Client: My target, the probable transcription termination protein NusA, has this sequence: MGVTLDDDARQYLAAFEDVTGVDGRDCLVTGGDGDDDRHARSNVAVSRSQSRSNSNSNSNSGSGERDRRNGAASAASEKRLLIVVANGRMGEAIGPDGRTVKRFEDRVGMPVRLVEDADDPATFVANALAPAAVYNVTISENEDTVAYVEVADEDRGVAIGSNGRTIEAARRLAERHFDVDDVQLI
My starting design is a 70-residue minibinder: MSEQSKKLKESYKKLSEISGKGEISDADLEFARSSLASLSKFEDELEGDPPMVNRALLLILYIFKRRREQ

Backbone model:
């Protein structure tokens, strides 16, 4: 059974295909209220007027967030759309000057990250960390299925991403598409 | 404006120019690689502009794809 798309994902993928002419295979919304706060309240309903929002607690899952700088209080709360793009079609989806993907970003009102689809988990995981230079991916299937990724030292920051958002997106996609339980940089 | 934000904007302009060329030269590819390394080094410090980082990464991806297909 492949991945399941909800109605919002189907609408984003339809728009992606309309704008870019490229087949999108999956779509996730990531980020959104991505503050790292101490208060975890996910069950508070938005009030009918002016809600007093309870900031939810941050779940720093796994080793994706190595060293968080406590610089700005309000940084990086933007949502990001994650699109899995048909194999071999990434250049077409981006377009020269990035103008094709920018037209799609303008249409959906949020930044977009593209991940190229692949038929095997090692290649897929490498694609999910692009453009970071990946030298090797080894899949270990002992008790858990873990992808161990060798990344060029100078590209580790891009592979992890601000607040770990890139490596966490890779983990989520790898689990969703290939039942890989974790992705770790070695 | 921080120096890293100013540098990102300058790199983005050049990446945009490179992406529109008919042919990606070795020097263009080196610039894209250097830009990637710079983003990797300072990504956590480029507060308040995650969309610009995302756009720069997309342009670098495009340049790499274009070069591979040349």
């Amino acid at each position: 059974m492949g991945v399941t798309l909800d109605d919002d994902a189907r609408q984003y993928l339809a728009a992606f295909e309309d704008v870019t002419g490229v087949d999108g295979r999956d779509c996730l919304v990531t980020g959104g209220d991505g503050d790292d706060d101490r208060h975890a309240r996910s069950n508070v309903a938005v009030s009918r007027s002016q809600s007093r929002s309870n900031s939810n607690s941050n779940s720093n899952s796994g080793s994706g967030e190595r060293d968080r700088r406590n610089g700005a209080a309000s940084a990086a709360s933007e949502k990001r759309l994650l699109i899995v793009v048909a194999n071999g079609r990434m250049g077409e989806a981006i377009g020269p000057d990035g103008r094709t993907v920018k037209r799609f970003e303008d249409r959906v009102g949020m930044p977009v990250r593209l991940v190229e689809d692949a038929d095997d988990p090692a290649t897929f995981v490498a694609n999910a960390l692009a453009p970071a230079a990946v030298y090797n991916v080894t899949i270990s299937e002992n008790e858990d299925t873990v992808a161990y990724v060798e990344v060029a030292d100078e590209d580790r920051g891009v592979a992890i991403g601000s607040n770990g958002r890139t490596i966490e997106a890779a983990r989520r996609l790898a689990e969703r598409h290939f039942d890989v339980d974790d992705v770790q940089l070695i | 404006m921080s120096e890293q934000s100013k540098k990102l904007k300058e790199s983005y302009k050049k990446l945009s120019e490179i992406s529109g060329k008919g042919e990606i030269s070795d020097a263009d590819l080196e610039f894209a690689r250097s830009s990637l390394a710079s983003l990797s080094k300072f990504e956590d410090e480029l507060e308040g502009d995650p969309p610009m980082v995302n756009r720069a990464l997309l342009l670098i991806l495009y340049i790499f794809k274009r070069r591979r297909e040349q």
Where does it sit?

Consultant: Its second helix lies against the target's Glu154 to Ser162, its third runs past target Met90 to Glu116 and Pro131, and its first reaches target Asp97. All structures and effects on binding here are computed, not measured.

Client: Binder Leu57 touches target Pro131 and Val158. Would p.Leu57Gln make a stronger or weaker candidate?

Consultant: Neither; it is predicted to be equivalent, so Leu stays. Gln keeps Pro131 but loses Val158, and binder Ile60 leaves Pro131. A new salt bridge from binder Arg33 to target Asp155 may compensate.

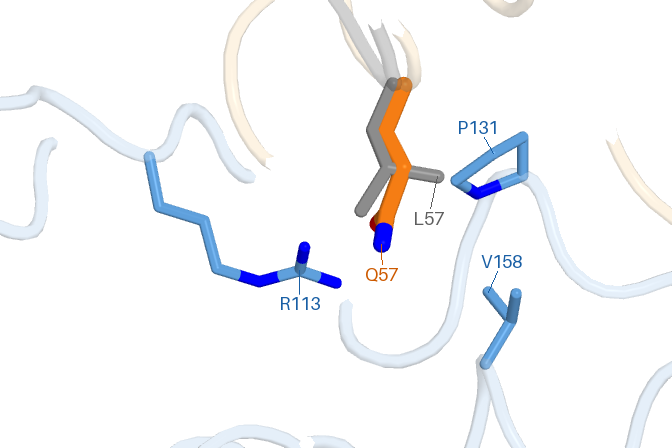
Around p.Leu57Gln are target Arg113, Pro131 and Val158, with the old side chain gray, the new orange and the target blue. Only one of the repeated predictions is pictured each time, with dashes for its possible hydrogen bonds; the text counts only contacts that most of the models share.

Client: Binder Gly48 has no steady contact, and Phe64 rests on target Pro131. Briefly: p.Gly48Glu with p.Phe64Leu, and binding?

Consultant: A predicted improvement, making this the current lead. Glu48 finds no lasting partner and Leu64 only grazes Pro131, so the contacts don't explain it, and neither substitution can take sole credit.

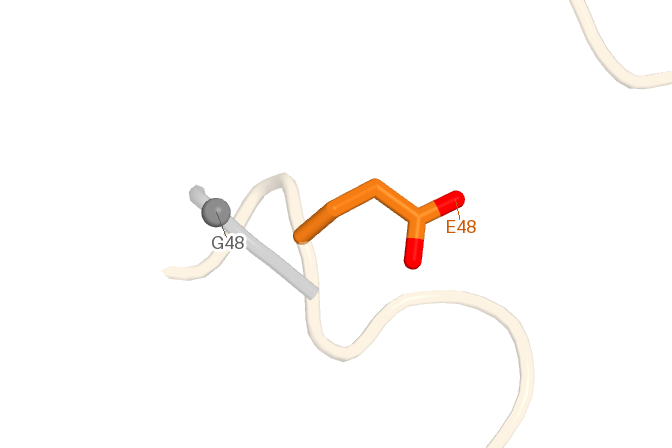
At p.Gly48Glu, no target residue is near enough to draw.

Client: Binder Glu43 leans on target Ser162. What happens to binding with p.Glu43Asn?

Consultant: It likely stays put, and Glu remains. The shorter Asn just brushes target Gly157, suggesting the Ser162 contact is dispensable.

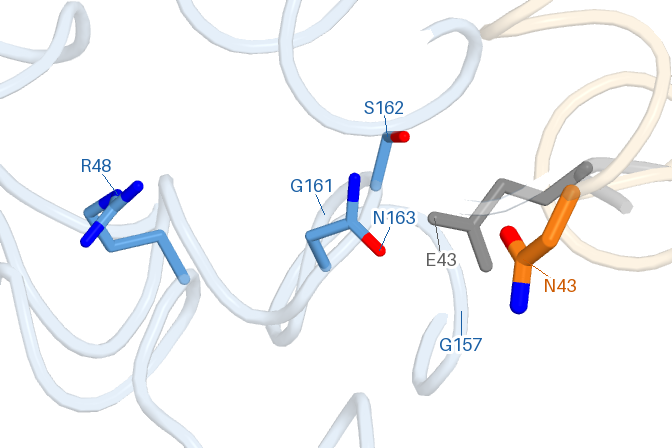
The p.Glu43Asn site appears with target Gly157, Gly161 and Ser162.

Client: Binder Ala37 sits against target Glu154. Is p.Ala37Tyr stronger or weaker?

Consultant: Far weaker, the prediction suggests. The binder has no reliable placement, perhaps because a ring cannot fit where a methyl group did.

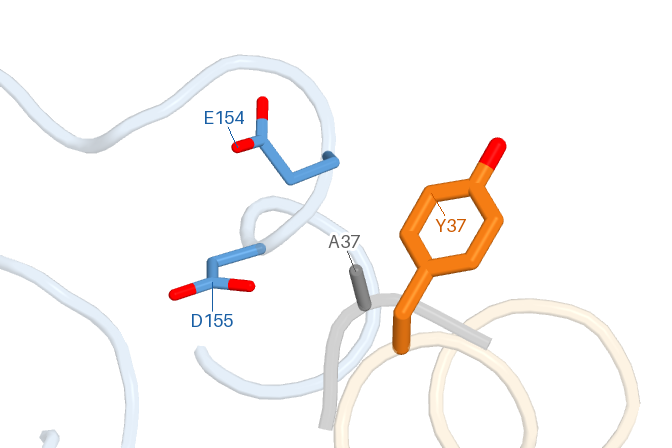
Target Glu154 and Asp155 accompany p.Ala37Tyr.

Client: Binder Tyr62 covers target Gly91, Ile94, Gly95 and Pro96. Briefly: p.Tyr62Trp?

Consultant: It is predicted to impair binding badly. Trp keeps only Gly91 and Ile94, and despite new contacts elsewhere, binder Asn54 loses its hydrogen bonds to target Glu105 and Val112. Glycines leave a shallow surface that Tyr may fit especially well.

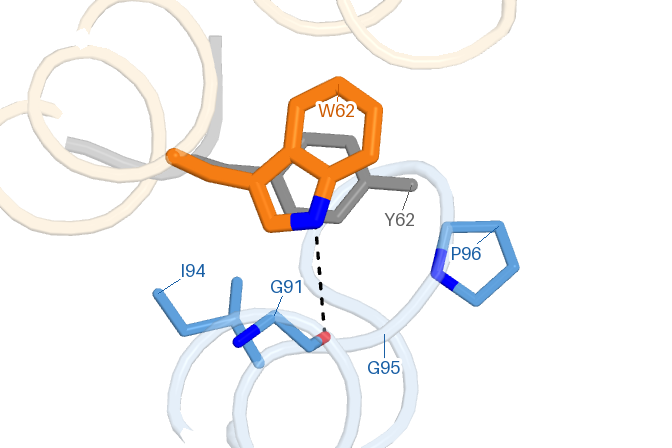
Here p.Tyr62Trp faces target Gly91, Ile94, Gly95 and Pro96.

Client: Binder Ser40 nestles against target Asp155, Gly157 and Val158, hydrogen-bonding to the backbone of Glu154 and Val158. What happens with p.Ser40Lys?

Consultant: Binding likely falls sharply. Lys retains only the Glu154 bond, the binder shifts, and its Leu36, Ala37 and Asn54 lose contacts. Despite the nearby acids, there is probably no room for a long side chain.

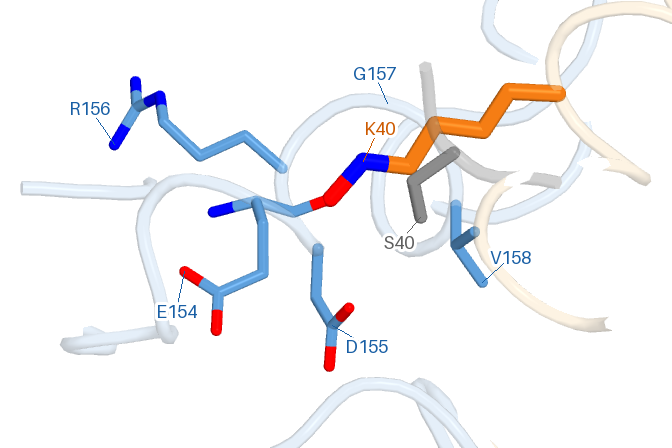
Target Glu154 through Val158 are drawn around p.Ser40Lys.

Client: Binder Leu57 meets target Pro131 and Val158, while Tyr62 covers the Gly91 patch. Is p.Leu57Ala with p.Tyr62Gln stronger or weaker?

Consultant: Much weaker, by prediction, with no dependable bound arrangement. Both shed nonpolar surface, a plausible cause, but their shares cannot be separated.

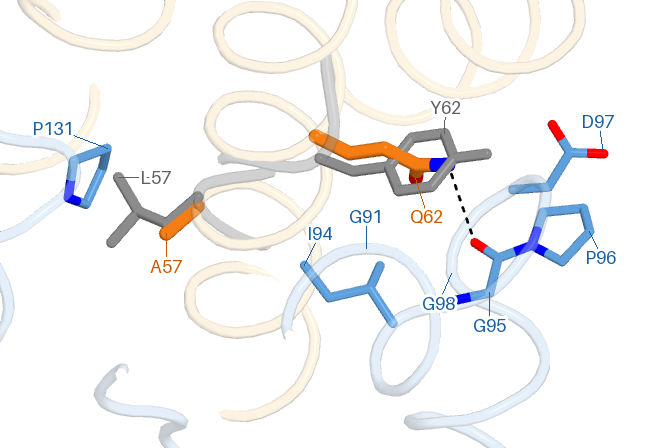
The p.Leu57Ala and p.Tyr62Gln pair appears with target Gly91, Ile94, Pro96 and Pro131.

Client: Binder Pro50, early in the third helix, makes no lasting contact. Briefly: p.Pro50Asp?

Consultant: It improves predicted binding and joins the current lead. Asp forms salt bridges with target Arg80 and Arg165, so the gain probably comes from matching their positive charge.

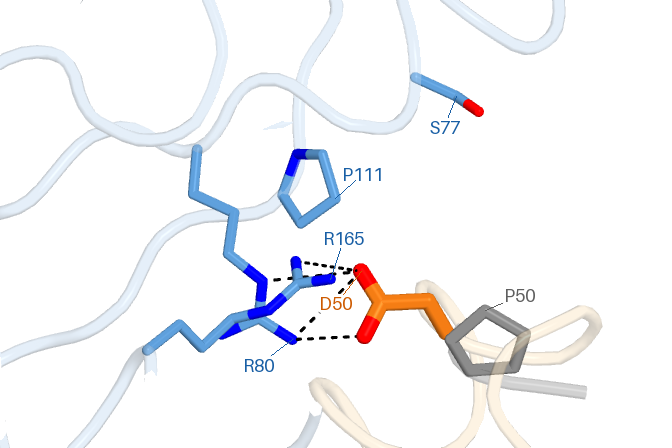
Target Arg80, Pro111 and Arg165 surround p.Pro50Asp.

Client: Binder Arg33 only skims target Ala133. What happens with p.Arg33Phe?

Consultant: Binding likely goes down, so Arg stays. Phe finds no steady partner, and binder Leu61 loses target Pro131. A flexible, polar side chain may suit this edge better.

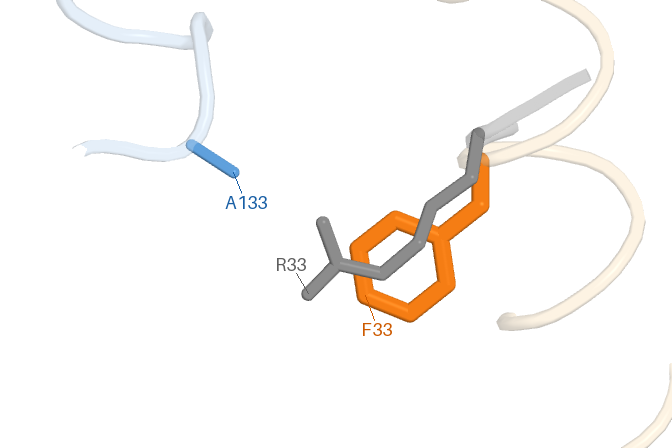
Target Ala133 is shown beside p.Arg33Phe.

Client: Binder Leu36 lies against target Pro131, Asp155 and Val158. Is p.Leu36Tyr stronger or weaker?

Consultant: Far weaker, the modelling suggests. Tyr keeps those partners and hydrogen-bonds to target Ala132's backbone, but binder Ser40 loses its bonds to target Gly157 and Val158. The ring probably wedges the helix away.

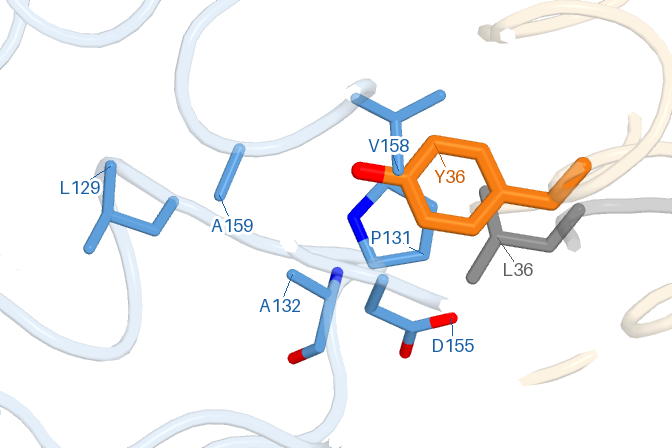
Around p.Leu36Tyr are target Pro131, Ala132, Asp155 and Val158.

Client: Briefly: p.Leu36Ile, starting from those same Leu contacts?

Consultant: No real effect is predicted, and Leu remains. Ile holds the same partners, with some contacts reshuffled elsewhere. An aliphatic group of this size seems to fit.

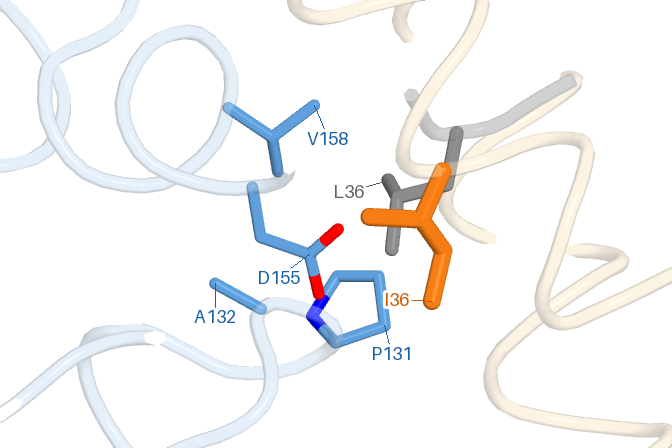
Around p.Leu36Ile are target Pro131, Asp155 and Val158.

Client: Binder Asp50 pairs with target Arg80 and Arg165, and Tyr62 covers the Gly91 patch. What happens with p.Asp50Asn plus p.Tyr62Lys?

Consultant: Binding likely drops steeply. Neutral Asn loses the salt bridges. Lys touches target Gly91 and Ile94 and bonds to Gly95's backbone, but misses Pro96, while binder Ser16 and Ser19 release target Asp97. Either substitution could be responsible.

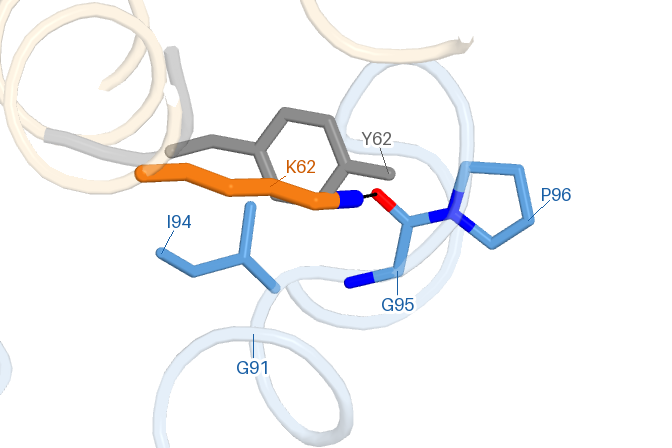
The p.Tyr62Lys site is shown with target Gly91, Ile94, Gly95 and Pro96.

Client: In the current lead, binder Glu43 touches target Gly161 and bonds to Ser162's backbone, and Glu48 now pairs with target Arg68. Is p.Glu43Gln with p.Glu48Gly stronger or weaker?

Consultant: Neither, by prediction, so both glutamates stay. Gln keeps those contacts and adds a bond to target Gly157's backbone, while Gly loses Arg68. Either both changes matter little or they cancel.

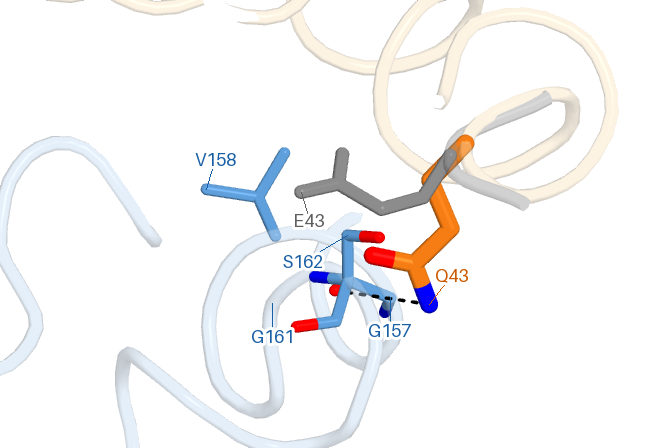
Target Gly157, Gly161 and Ser162 flank p.Glu43Gln.

Client: Binder Leu39 hardly reaches target Val158. Briefly: p.Leu39Ala?

Consultant: It severely impairs predicted binding. Ala's contact is just as faint, but binder Glu43 loses target Ser162 and binder Leu57 loses Val158. Leu39 may brace the binder's helices from within.

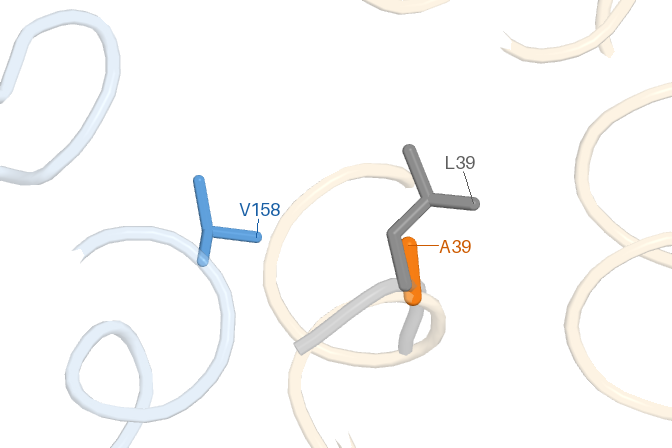
Target Val158 appears beside p.Leu39Ala.

Client: From that same faint Leu contact, what happens with p.Leu39Phe?

Consultant: Binding likely goes down, though less than with Ala. Phe also just grazes Val158, and binder Glu48 gains target Ser162. The contacts don't explain the decline; internal packing may need leucine's shape.

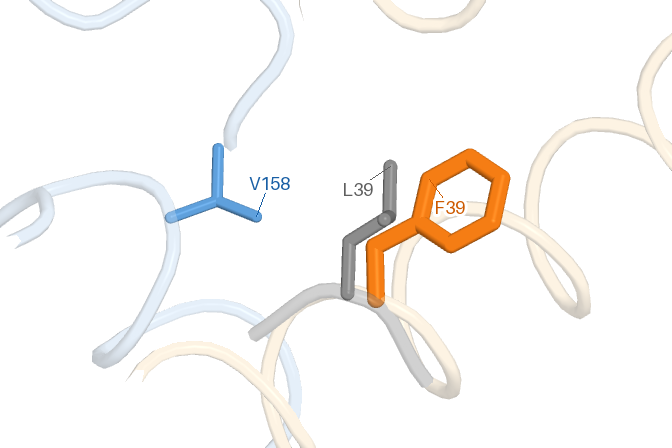
Target Val158 appears beside p.Leu39Phe.

Client: Binder Ser19 hydrogen-bonds to target Asp97's backbone. Is p.Ser19His stronger or weaker?

Consultant: Far weaker, the prediction indicates, with no trustworthy placement. An imidazole may be too bulky to approach the loop as a hydroxyl does.

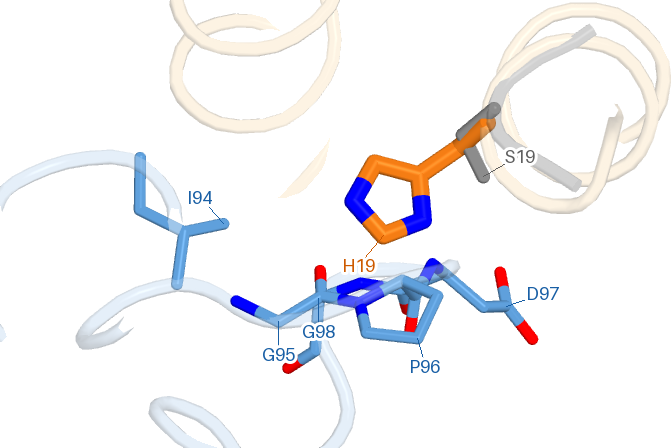
Overlaid on the earlier pose, p.Ser19His appears with target Ile94 through Gly98.

Client: Binder Gly20 has no steady partner. Briefly: p.Gly20Lys?

Consultant: It improves predicted binding and enters the current lead. Lys lies against target Asp97. No salt bridge is evident, though opposite charges may help, as may replacing glycine in a helix.

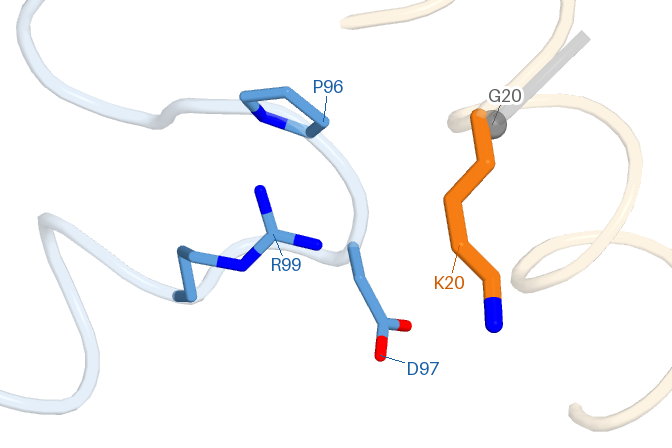
Target Pro96, Asp97 and Arg99 are drawn near p.Gly20Lys.

Client: Which design comes out best?

Consultant: The one carrying p.Gly20Lys, p.Gly48Glu, p.Pro50Asp and p.Phe64Leu. Its interface is modelled confidently, and it is predicted to bind far better than the start: MSEQSKKLKESYKKLSEISKKGEISDADLEFARSSLASLSKFEDELEEDDPMVNRALLLILYILKRRREQ

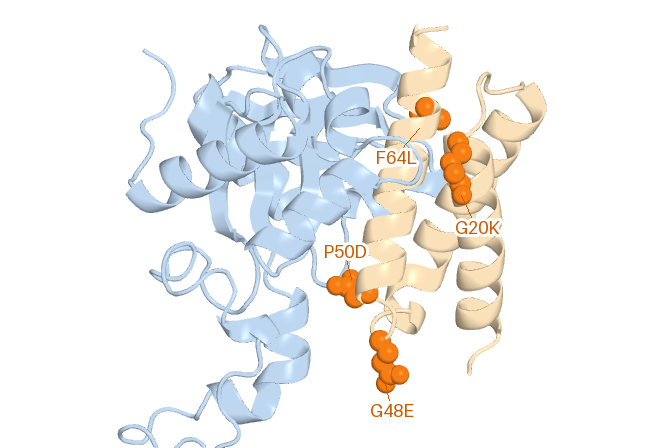
The final complex shows the target pale blue, the binder pale orange and the changed side chains as orange spheres.

Client: So what does this target want from a binder?

Consultant: The predictions favor small residues where the binder approaches closely: Ser19 at target Asp97, and Ala37 and Ser40 along target Glu154 to Val158. They favor Tyr62 over the target's glycine-rich patch, Leu or Ile at 36, and Leu39 behind the interface. Binder Leu58, Ile60 and Leu61 supply further nonpolar contact, and Asn54 and Lys65 polar contact, though none was varied.

At the edges, they favor Asp50 near target Arg165 and Arg80, Lys20 beside target Asp97, and Arg over Phe at 33. Position 43 tolerates Asn, and 57 tolerates Gln. They argue against bulk at 19, 36, 37 and 40, and against replacing Leu39 or Tyr62: even an added hydrogen bond can come with a worse overall fit.